The target is the macrolide transport system ATP-binding/permease protein from Listeria.

Target sequence: MKITKNGIYIIVGANGAGKTTLAKRILQANKNICCMMKQDDNQILEHEPVLTNITMNEISDERVINFLKEKQLDYLLTKKSKFLSGGEKRLINLLRVVLSNQEVLILDEPSNDLDIDVFDKAKEIIYQVAKNKIVLLITHDDRFTKFDKKLEITKNKIYDTTENNL

Starting binder: PDLEKMLPEDKKLYRLDLKFLKNPEEFVKSISEEEYKEIMKAGVRAFLRYGDPWFLQVNNALQKEFEKELERRRKEQ

All structures and binding effects here are computed predictions, untested by experiment.

## Design 1

Q: What happens when the binder's helix 4 changes asparagine 60 to alanine?

A: The design is predicted to bind more tightly and becomes the parent for further changes. Both side chains rest against target Ala29. Alanine may help because it favors helices and is less polar beside that methyl group.

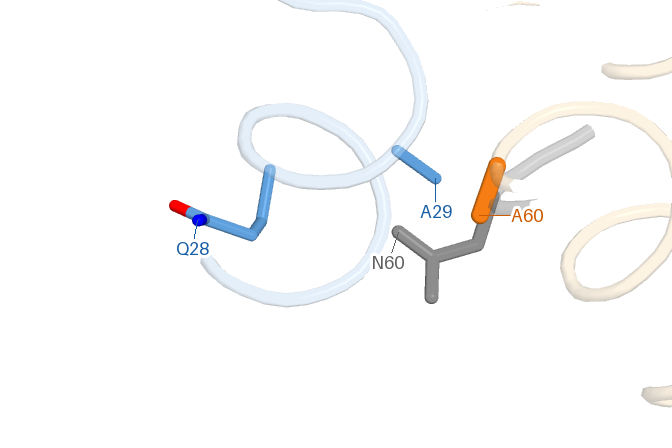
Asparagine 60 to alanine near target Gln28 and Ala29, with the old side chain gray, the new one orange and target residues blue. In every panel, a dashed line is a polar contact in that particular model; the text follows the consensus of the predictions, so the two can differ.

## Design 2

Q: What about glutamate 9 to aspartate in helix 1, with leucine 48 to phenylalanine in helix 3?

A: The pair is predicted to be very damaging. In the parent, Glu9 touches target Lys5 and Leu48 meets target Tyr9. The variant cannot be placed reliably, so crowding by the new ring is only a guess.

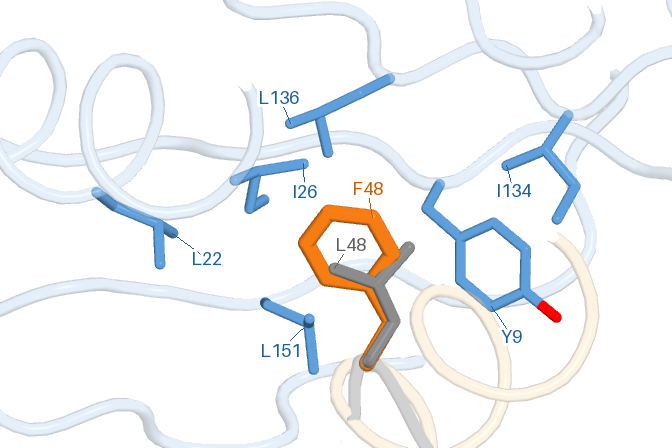
Leucine 48 to phenylalanine, overlaid on the parent's pose near target Tyr9, Leu136 and Leu151.

## Design 3

Q: Does changing leucine 56 to isoleucine in helix 4 matter?

A: Weaker binding is predicted. Leucine sits against target Ile26, whereas isoleucine only grazes it and its neighbors. Both are hydrophobic, so branching closer to the backbone probably spoils the fit.

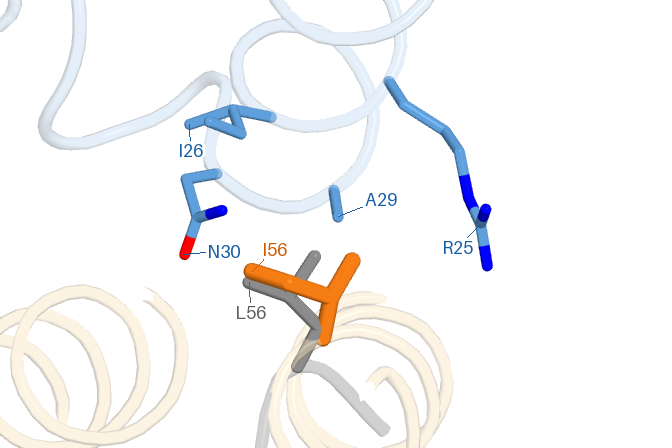
Leucine 56 to isoleucine near target Arg25, Ile26, Ala29 and Asn30.

## Design 4

Q: How does lysine 41 to arginine in helix 3 fare?

A: It is predicted to be damaging. Arginine keeps the salt bridge to target Glu103 and the contact with Ile134, but loses lysine's hydrogen bonds to target Asn6 and the Asn132 backbone. Binder Arg45 picks up Asn6 instead. Shape seems to matter alongside charge.

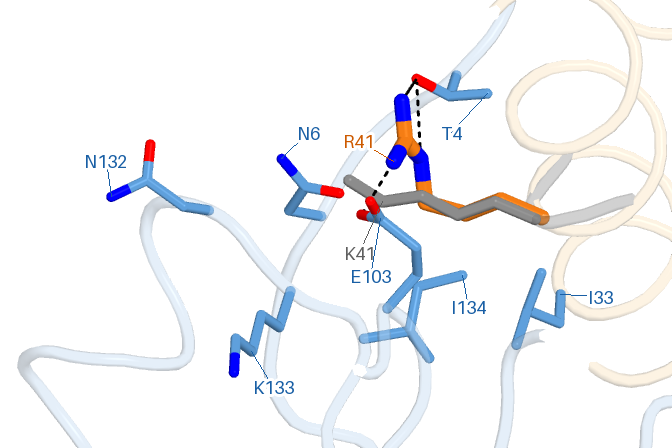
Lysine 41 to arginine near target Asn6, Glu103, Asn132 and Ile134.

## Design 5

Q: What follows from lysine 37 to arginine in helix 3, plus asparagine 59 to threonine in helix 4?

A: This design is predicted to bind far more weakly. Arg37 stays against target Ile33, adding a salt bridge to Glu103 and a hydrogen bond to the Asn32 backbone. Thr59, however, loses the hydrogen bond to target Asn30, and binder Tyr36, Lys41 and Val44 each shed a contact. The losses may outweigh the gains, though neither change is tested alone.

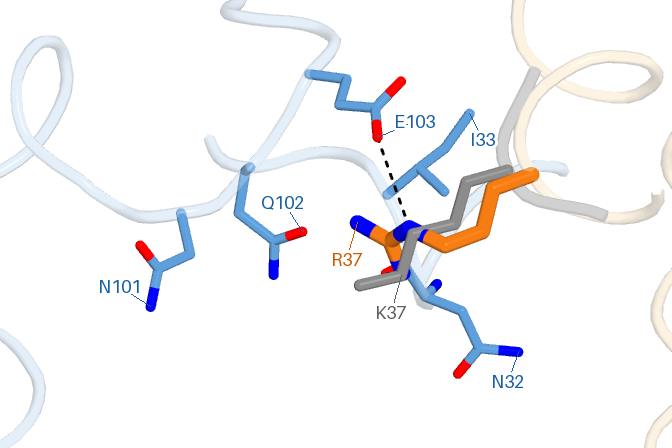
Lysine 37 to arginine near target Asn32, Ile33 and Glu103.

## Design 6

Q: And lysine 12 to phenylalanine in helix 1, with arginine 45 to valine in helix 3?

A: The pair is predicted to be tolerated, with no clear gain, so the parent stays. Phe12 touches target Met1 and Ile3, as lysine did. Val45 keeps target Ile134 and trades Lys5, including a backbone hydrogen bond, for Tyr9. Binder Lys41 again loses its bond to target Asn132, suggesting that bond alone is dispensable.

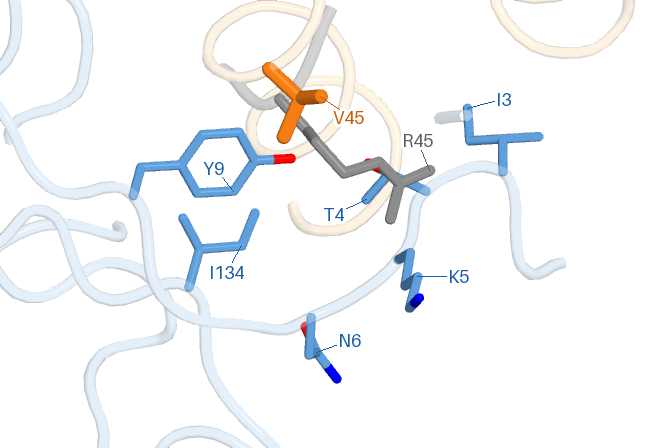
Arginine 45 to valine near target Lys5, Tyr9 and Ile134.

## Design 7

Q: What do valine 44 to glycine and arginine 45 to lysine do in helix 3?

A: Much weaker binding is predicted, with no dependable model of the complex. The parent's Val44 nestles against target Asn30 and Val104, while Arg45 bonds to the target's Lys5 backbone. Glycine removes a side chain and can loosen a helix, making it the likelier cause.

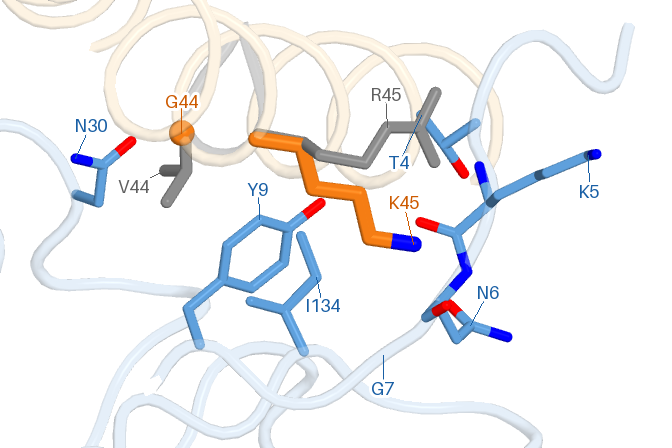
Valine 44 to glycine and arginine 45 to lysine, overlaid on the parent's pose near target Lys5, Asn30 and Ile134.

## Design 8

Q: What is the effect of glutamine 63 to lysine in helix 4?

A: The change is predicted to be highly damaging. Glutamine hydrogen-bonds to the target backbone at Gln28 and Lys31, while lysine merely leans on Ala29 and Asn32. An amide can both donate and accept hydrogen bonds, which probably suits this exposed backbone better.

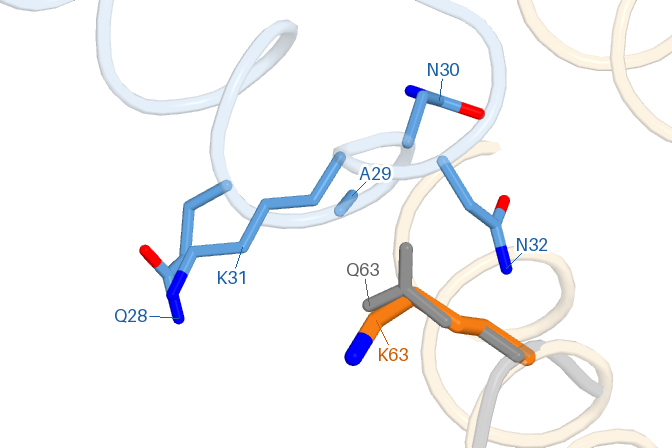
Glutamine 63 to lysine beside target Gln28 through Asn32.

## Design 9

Q: How about lysine 22 to glutamate in helix 1, with alanine 60 to tyrosine?

A: Predicted binding is essentially unchanged, and the parent stays. Binder position 22 has no lasting target contact either way, and Tyr60 still meets target Ala29. A ring apparently fits, so small size alone is unlikely to explain alanine's earlier benefit.

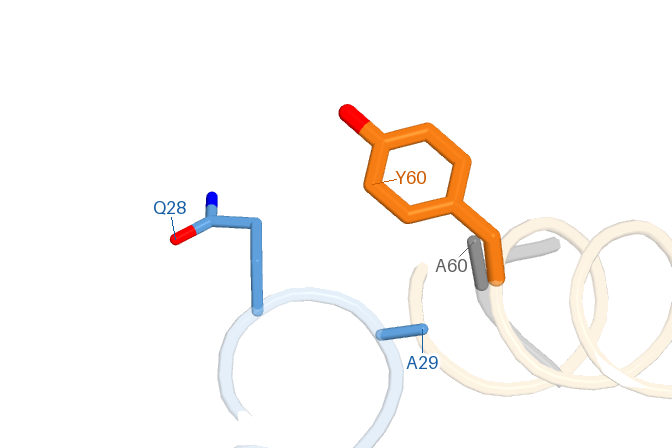
Alanine 60 to tyrosine near target Gln28 and Ala29.

## Design 10

Q: What comes of combining glutamate 9 to aspartate with three helix 3 changes: tyrosine 36 to phenylalanine, lysine 41 to phenylalanine and arginine 45 to valine?

A: The combination is predicted to bind much more weakly, and its placement is uncertain. It removes the groups through which Tyr36 bonds to target Asn32 and Lys41 pairs with target Glu103. Lost polar contacts are a plausible cause, but no single change can be blamed.

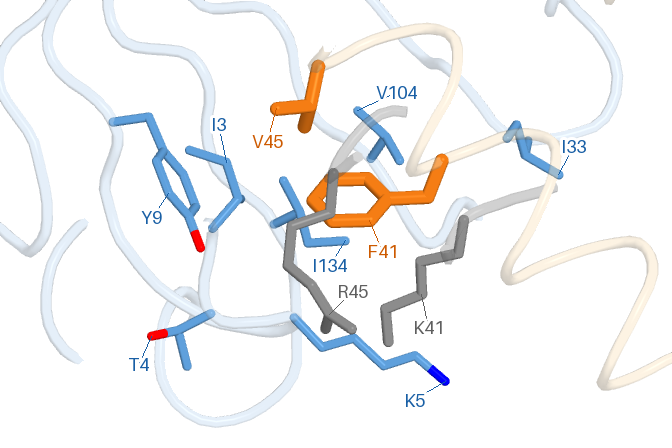
Lysine 41 to phenylalanine and arginine 45 to valine near target Tyr9, Ile33 and Ile134.

## Design 11

Q: What about leucine 3 to proline in a loop, with glutamate 38 to alanine in helix 3?

A: Together they are predicted to be advantageous, giving a new parent. Neither new residue steadily touches the target, and Glu38's hydrogen bond to target Thr4 disappears, so direct contacts do not explain the gain. Relief of repulsion is possible, since Glu38 lies near target Glu103 in the starting model.

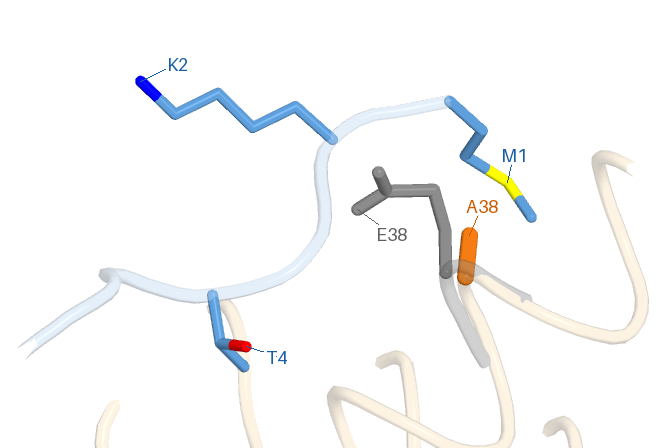
Glutamate 38 to alanine near target Met1, Lys2 and Thr4.

## Design 12

Q: How does the binder respond to aspartate 17 to asparagine, leucine 48 to alanine, proline 53 to glutamate and lysine 64 to glutamate?

A: It is predicted to bind more tightly, and all four changes pass into the parent. In helix 4, Glu53 forms a salt bridge with target Arg25, which proline only brushed. Ala48 keeps target Tyr9 but leaves Leu136, while binder Arg49 gains a hydrogen bond to Tyr9 and loses one to target Lys149. Binder positions 17 and 64 make no lasting target contact. The new polar interactions may explain the gain, though the credit cannot be divided.

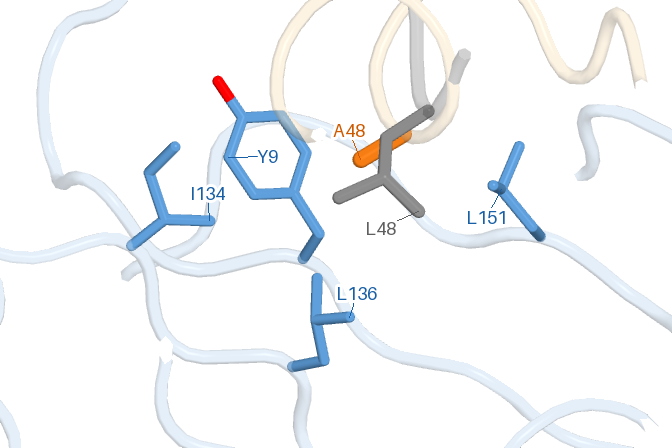
Leucine 48 to alanine near target Tyr9, Ile134 and Leu136.

## Design 13

Q: What does asparagine 59 to valine do on its own?

A: Far weaker binding is predicted, and no reliable binding arrangement emerges. Valine's side chain cannot replace the hydrogen bond to target Asn30. Threonine also loses that bond in design 5, suggesting the amide's reach and geometry matter.

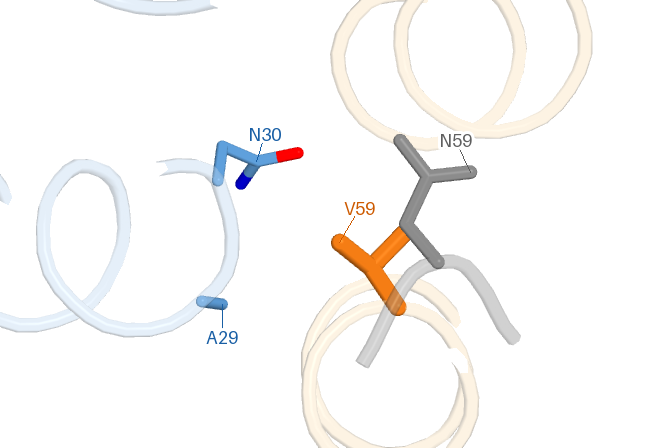
Asparagine 59 to valine near target Ala29 and Asn30.

## Design 14

Q: What results from lysine 41 to methionine, phenylalanine 47 to glycine, arginine 49 to tryptophan and glutamate 53 to phenylalanine?

A: The set is predicted to be severely damaging. The salt bridges to target Glu103 and Arg25 vanish, as does Phe47's hydrophobic contact with target Leu22, Ile26 and Ile158. The binder settles differently, with Met41 and Trp49 against target Met56, probably because several anchors go at once.

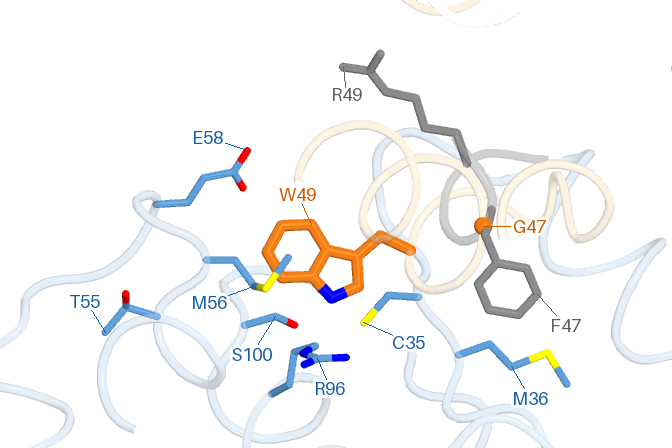
Arginine 49 to tryptophan and phenylalanine 47 to glycine, with the parent overlaid on the new pose near target Cys35, Met56 and Arg96.

## Design 15

Q: And valine 44 to arginine with glutamate 53 to aspartate?

A: This pair is predicted to bind much more weakly, leaving no trustworthy complex to inspect. Arginine may be too long and charged for valine's place beside target Val104, and the shorter aspartate may struggle to reach target Arg25.

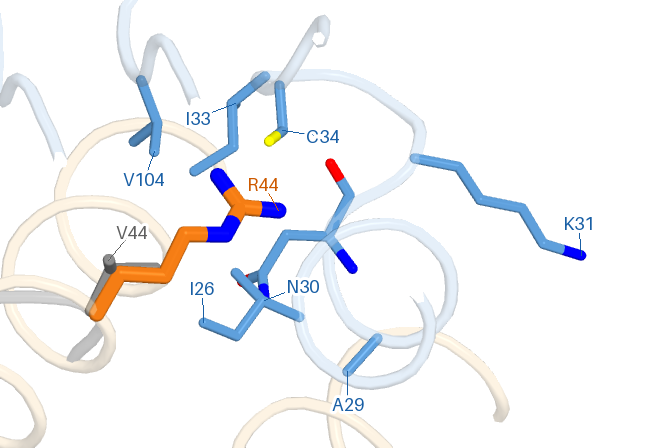
Valine 44 to arginine, overlaid on the parent's pose near target Asn30, Ile33 and Val104.

## Design 16

Q: How do valine 44 to asparagine, alanine 48 to leucine, glutamate 53 to glycine and leucine 62 to phenylalanine fare?

A: They are predicted to be very damaging. The binder shifts, bringing Asn44 and Leu48 against target Met56, and the salt bridge to target Arg25 is lost. Binder position 62 stays out of steady contact. Earlier parents carry Leu48, so the changes at 44 and 53 are likelier causes.

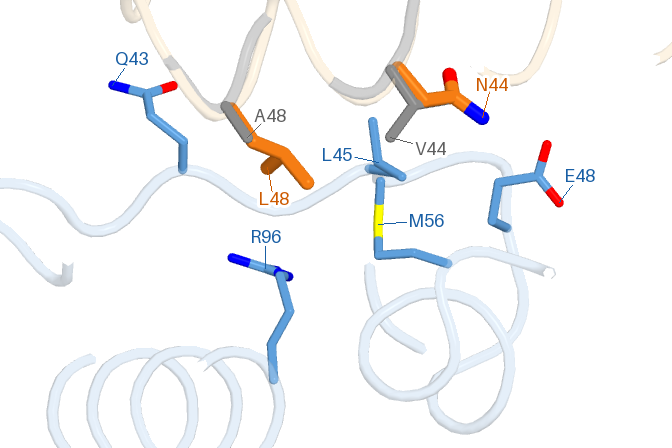
Alanine 48 to leucine and valine 44 to asparagine, with the parent overlaid on the new pose near target Met56 and Arg96.

## What this target wants

Design 12 is the best overall, predicted to bind far more tightly than the start. It carries Pro3, Asn17, Ala38, Ala48, Glu53, Ala60 and Glu64.

Final binder: PDPEKMLPEDKKLYRLNLKFLKNPEEFVKSISEEEYKAIMKAGVRAFARYGDEWFLQVNAALQEEFEKELERRRKEQ

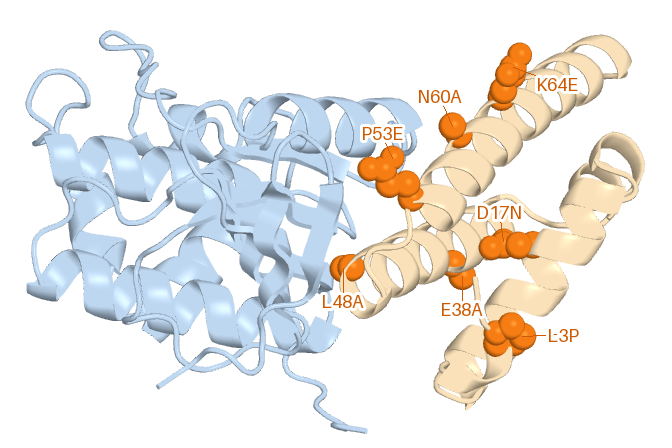
The final complex, with the target pale blue, the binder pale orange and side chains that differ from the start as orange spheres.

The predictions favor a hydrophobic center on binder helices 3 and 4: Val44 against target Val104, with Phe47 and Leu56 against target Ile26. Around it, they favor amides at binder positions 59 and 63 for hydrogen bonds to target Asn30 and the nearby backbone, lysine at 41 opposite target Glu103, and glutamate at 53 opposite target Arg25. Binder position 60 prefers alanine to asparagine and also accepts tyrosine.

Single changes argue against replacing Lys41, Leu56, Asn59 or Gln63, with even close relatives predicted to weaken binding at the first two. Glycine, arginine or asparagine at 44 also looks best avoided, although the evidence for positions 44, 47 and 53 comes only from combined changes.